Student: What surface does this minibinder cover?

Tutor: A largely helical patch, mixing hydrophobic and charged side chains, on a deoxynucleoside kinase domain-containing protein from Cetobacterium. Every structure and effect here is computed rather than measured.

Student: The target sequence is MKNVICIEGVVGAGKTTLGELLAKELSIEFFQEPYIDNPFLDKFYSNKERYSLLSQMYFLNKRIEIIEEASKFNGCIMDRSIYGDYLFAKMHLRNGFMTADEFSLYQSFWEKLISARTNPLLIIYLETTVDNAIKKIKERGRDFELGVEKEYWTSLNEEYSNFFNEYNETVVLKINIDNMDIRDNEEDRKLFFDIVKSKLKELSL

The 74-residue starting binder is STIRERLEDAVRRGDDEAQKRTLREATRAAENGEPSEKQEEELMQAMSRLVNDHSLSDMVHKLILQVFIAILDQ

Call the best design so far the template. Binder Val51, in helix 3, rests on target Ser108 and Phe109, while loop residue His54 grazes target Lys112. Does V51L+H54E tighten or loosen the complex?

Tutor: It loosens the modelled complex. No reliable pose emerges to explain why.

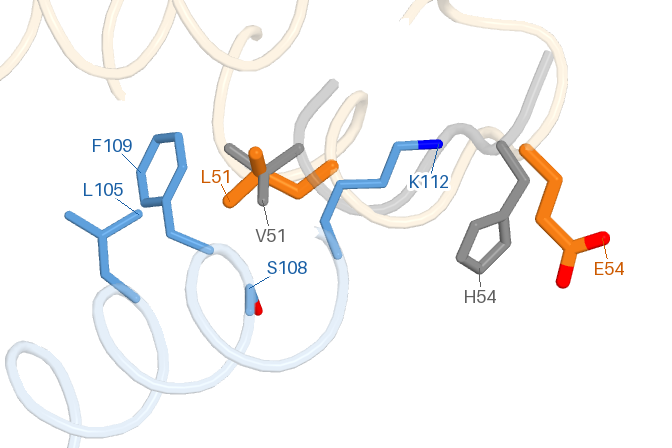
V51L+H54E near target Ser108, Phe109 and Lys112, with old side chains gray, new ones orange and target residues blue. The close-ups each come from a single predicted structure, whose polar contacts are dashed; the discussion ignores those that don't recur across predictions.

Student: Binder Leu56 brushes target Lys112, and Leu65, in helix 4, lies against target Met57, Asn61 and Phe109. Does L56Q+L65V reduce the hold?

Tutor: Yes, the predicted hold is reduced. The pose is uncertain, but valine may be too short to fill leucine's place.

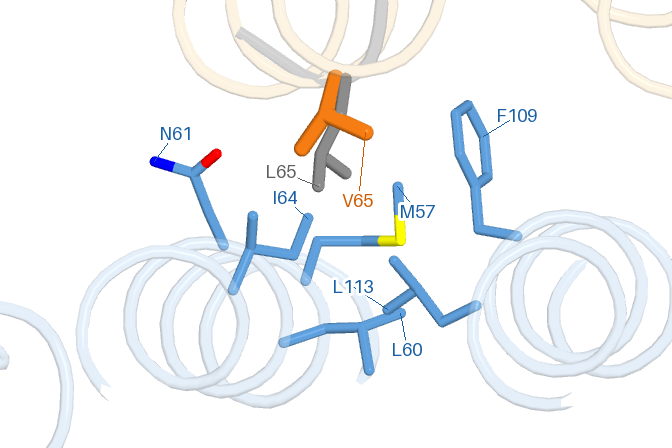
L65V beside target Met57, Asn61 and Phe109.

Student: Binder Ile64 shares target Phe109 with Leu65. Would I64F+L65Y bind better or worse than the template?

Tutor: Worse, by prediction, and without a dependable pose. Two added rings might crowd that patch.

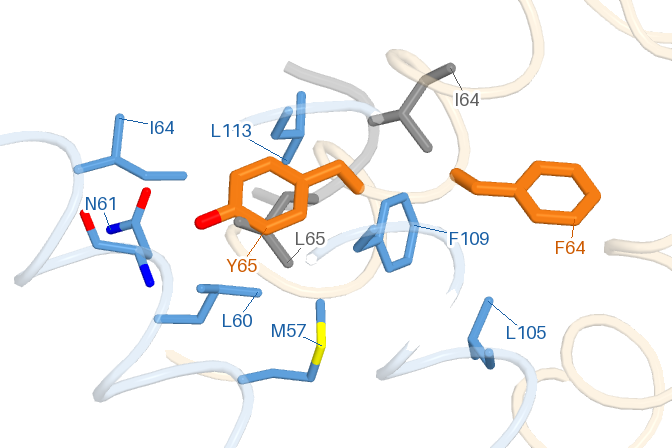
I64F+L65Y beside target Met57, Asn61 and Phe109.

Student: Binder His54 and Asp58 both skim target Lys112, with Asp58 also near target Leu113 and Arg117. Is H54D+D58Q an improvement?

Tutor: Yes, a large predicted improvement, and it becomes the template. Asp54 forms a salt bridge with target Lys112, and Gln58 hydrogen-bonds to that lysine's backbone. Turning glancing contacts into specific polar ones probably helps, though neither edit is isolated.

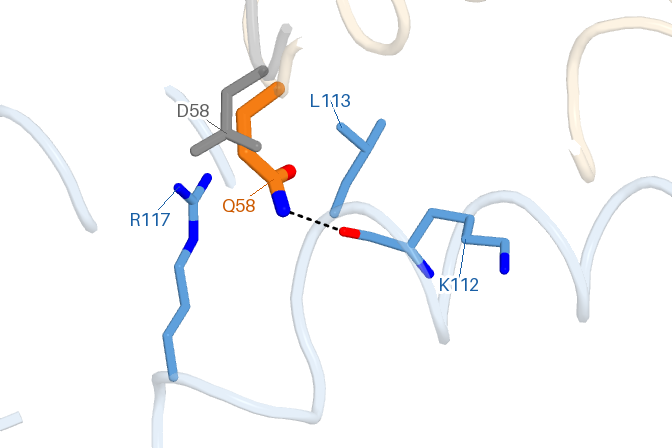
D58Q beside target Lys112, Leu113 and Arg117.

Student: Binder Ile64 touches target Phe109, and Phe68 sits against target Met57, Leu105 and Phe109. Does I64L+F68D leave the target bound more firmly?

Tutor: No, far less firmly in the model, with no trustworthy placement. Burying a carboxylate among those oily side chains would likely be costly.

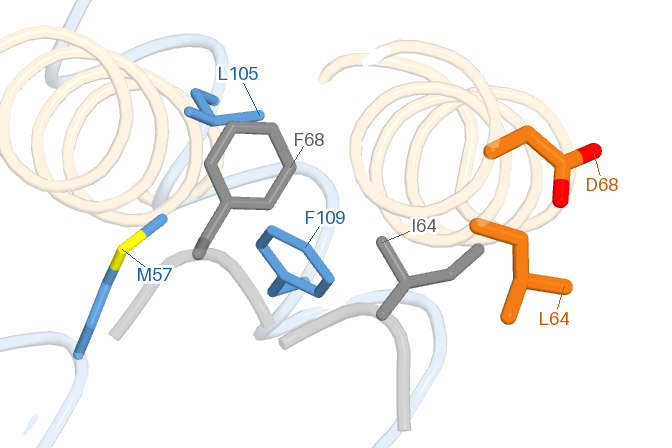
I64L+F68D laid onto the template's pose, near target Met57, Leu105 and Phe109.

Student: Binder Val51 and Phe68 both lean on target Phe109. Does V51G+F68V tighten or loosen the complex?

Tutor: It loosens the computed complex greatly and leaves the pose unresolved. Both edits remove hydrophobic bulk, and glycine may also destabilize helix 3.

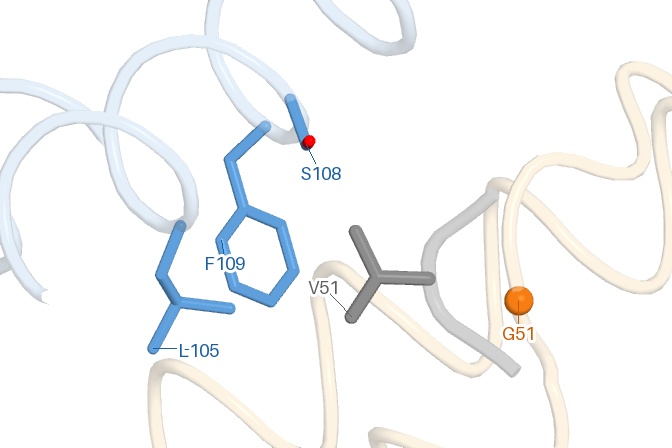
V51G laid onto the template's pose, near target Leu105, Ser108 and Phe109.

Student: Binder Asp54 pairs with target Lys112, while Leu65 contacts target Met57, Leu60, Asn61 and Phe109. Does D54H+L65Q weaken the hold?

Tutor: Yes, the expected hold falls sharply. No clear pose results, but giving up the salt bridge and putting an amide in a mostly nonpolar site could both hurt.

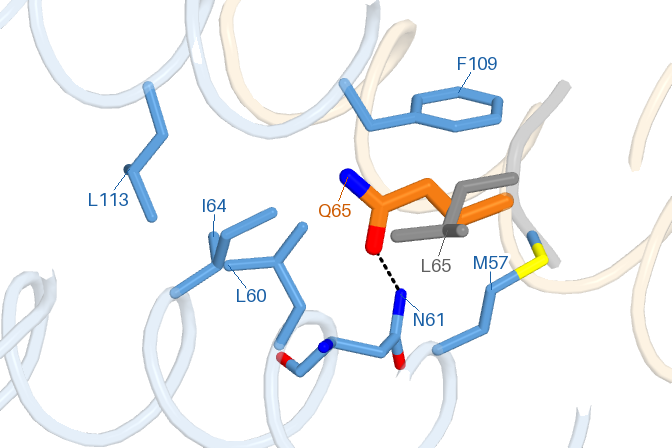
L65Q among target Met57, Leu60, Asn61 and Phe109.

Student: Binder Lys62 touches target Ile64 and forms a salt bridge with target Glu68, while Asp73 meets target Phe40. Would K62L+D73A bind better or worse?

Tutor: Better, as modelled, so both edits enter the template. Leu62 keeps the contact with target Ile64, Ala73 meets target Phe40 and Leu54, and binder Ile69 gains target Tyr58. Nonpolar side chains may suit these neighbours enough to outweigh the lost salt bridge.

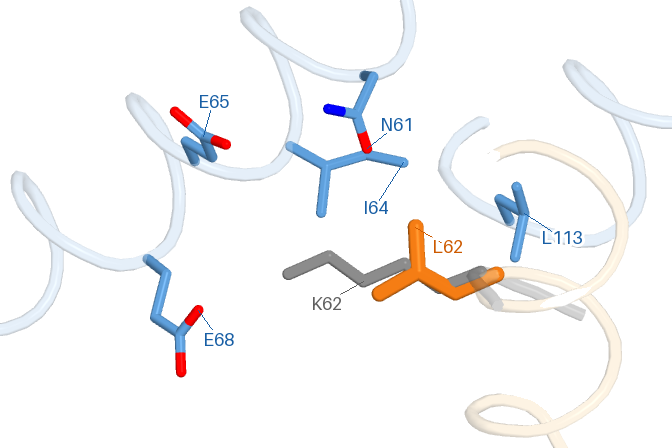
K62L beside target Ile64 and Glu68.

Student: Binder Leu62 rests on target Ile64, and Leu72 on target Leu53 and Leu54. Does L62Y+L72I improve on the template?

Tutor: No, it is a large predicted step backward. Tyr62 keeps target Ile64 and hydrogen-bonds to target Asn61 and Glu65, but Ile72 loses target Leu53. The lost packing or the cost of accommodating tyrosine may outweigh those new bonds.

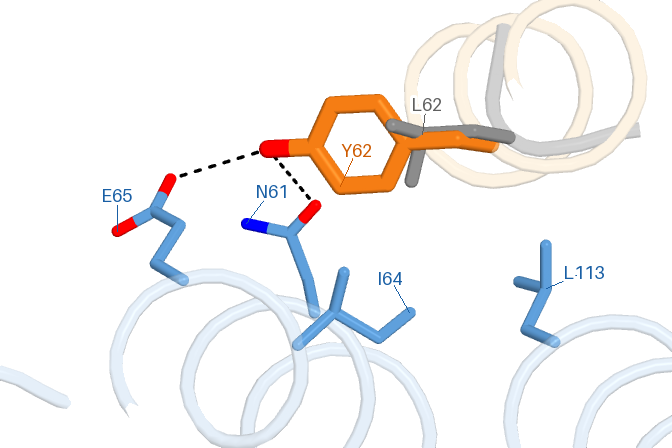
L62Y beside target Asn61, Ile64 and Glu65.

Student: Binder Gln66 hydrogen-bonds to target Asn61, and Ile69 nestles against target Met57, Tyr58 and Asn61. Is the target held more firmly with Q66T+I69N?

Tutor: No, much less firmly by prediction, with no settled pose. Threonine may fall short of the hydrogen bond, and asparagine probably replaces hydrophobic packing poorly.

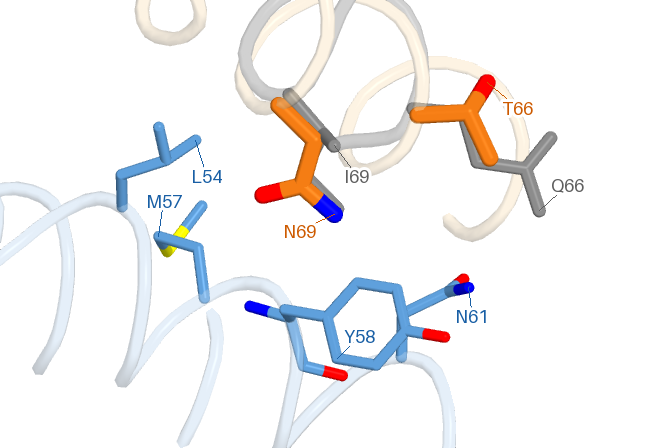
Q66T+I69N near target Met57, Tyr58 and Asn61.

Student: Binder Gln58 bonds to the backbone of target Lys112, and binder Ile64 meets target Phe109. Does Q58Y+I64M tighten or loosen the complex?

Tutor: It tightens the modelled complex and becomes the template. Binder Tyr58 lies against target Leu113 and Arg117, hydrogen-bonding to the arginine. Met64 retains target Phe109, and Leu62 gains target Leu113. The ring's broader contact plausibly helps, though methionine may contribute.

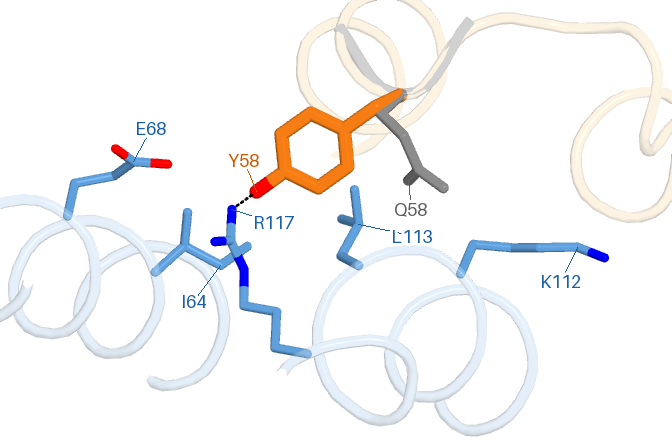
Q58Y beside target Lys112, Leu113 and Arg117.

Student: Binder His61 touches target Lys112 and Leu113, and Leu62 touches target Ile64 and Leu113. Does H61I+L62V reduce the hold?

Tutor: No, the predicted hold is about the same, so the template stays. Ile61 adds target Phe109 and binder Tyr58 adds target Ala116, while Val62 makes only faint contacts and Leu65 loses target Leu113. These shifts may be minor or may cancel.

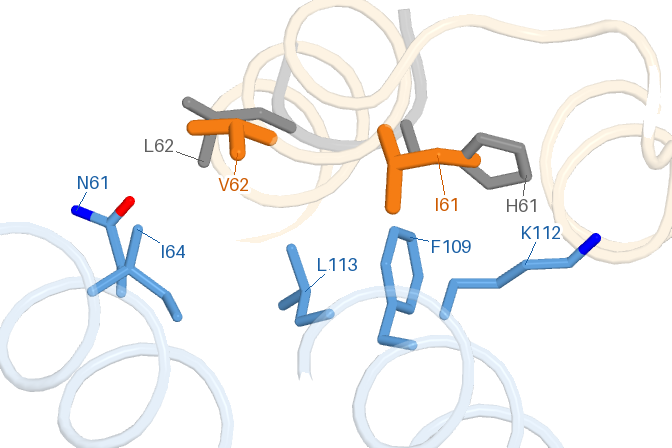
H61I+L62V near target Ile64, Phe109, Lys112 and Leu113.

Student: Binder Arg12, in helix 1, has no lasting target contact, unlike His61 on target Lys112 and Leu113. Would R12E+H61I bind better or worse?

Tutor: Neither; predicted binding roughly matches the template, which stands. Glu12 makes no steady contact either, and Ile61 trades target Lys112 for Phe109. Binder Ile69 gains target Leu54 as Leu65 loses target Leu113. Position 61 seems to accept either side chain.

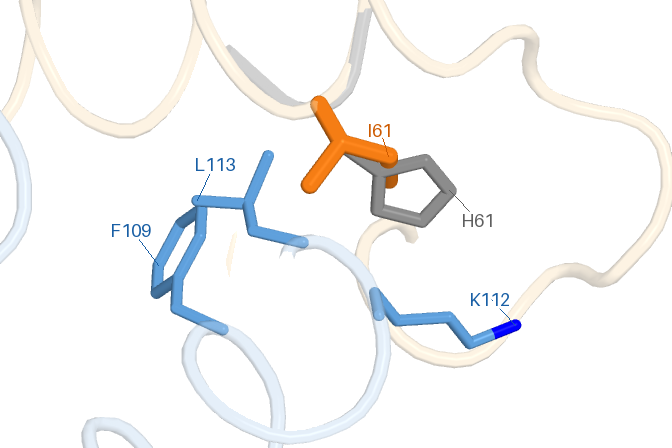
H61I beside target Phe109, Lys112 and Leu113.

Student: Binder Pro35 sits in a loop without steady target contact, and Leu62 meets target Ile64 and Leu113. Is P35L+L62V an improvement?

Tutor: No, it is on par in the model and is not kept. Leu35 finds no stable partner, and Val62 only grazes target Asn61 and Leu113, suggesting that close packing at 62 is dispensable.

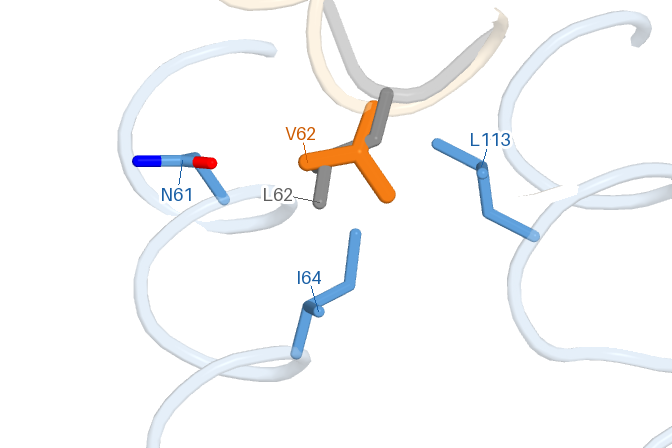
L62V beside target Asn61, Ile64 and Leu113.

Student: With binder Leu62 on that same patch and Ala73 against target Phe40 and Leu54, does L62M+A73L bind the target more firmly?

Tutor: No, less firmly, as computed. Met62 keeps leucine's partners, but Leu73 loses target Leu54. Binder Gln66 loses its hydrogen bond to target Asn61, although binder Tyr58 gains one to the backbone of target Leu113. Extra bulk at 73 may nudge the helix, but the edits cannot be separated.

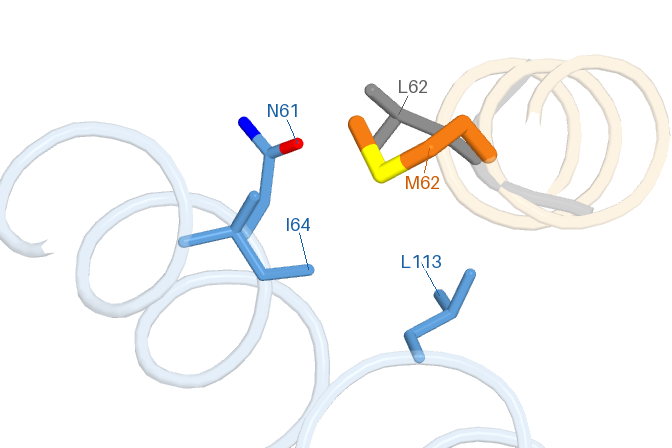
L62M beside target Asn61, Ile64 and Leu113.

Student: Which variant ranks best overall?

Tutor: The template carrying H54D+D58Y+K62L+I64M+D73A, predicted with a confident interface to bind far better than the start: STIRERLEDAVRRGDDEAQKRTLREATRAAENGEPSEKQEEELMQAMSRLVNDDSLSYMVHLLMLQVFIAILAQ

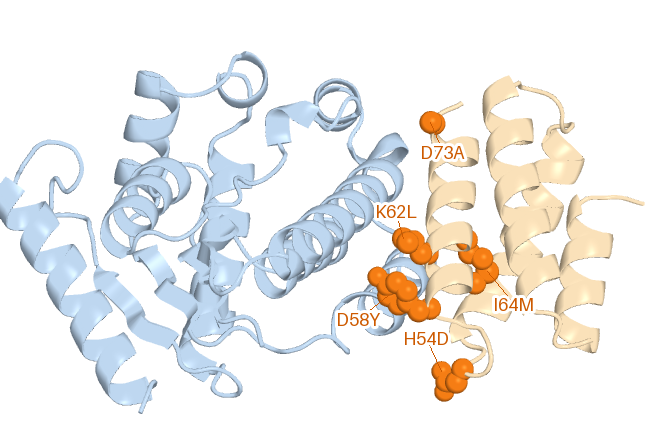
The whole final complex, target pale blue and binder pale orange, with side chains that differ from the start as orange spheres.

Student: What does this target want from a binder?

Tutor: The predictions favor a hydrophobic face on helix 4: binder Leu65, Phe68 and Ile69 around target Met57, Leu72 on target Leu53 and Leu54, and Met64 joining helix 3's Val51 at target Phe109. Around that core, they favor Asp54 opposite target Lys112, tyrosine at 58 against target Leu113 and Arg117, and Gln66 reaching target Asn61. Leucine or valine suits binder position 62, histidine or isoleucine suits 61, and small alanine suits 73.

Because the edits come in pairs, individual preferences are inferences. Still, the predictions argue against polar or smaller side chains at binder positions 65, 68 and 69, aromatic rings at 62, 64 and 65, and extra bulk at 73.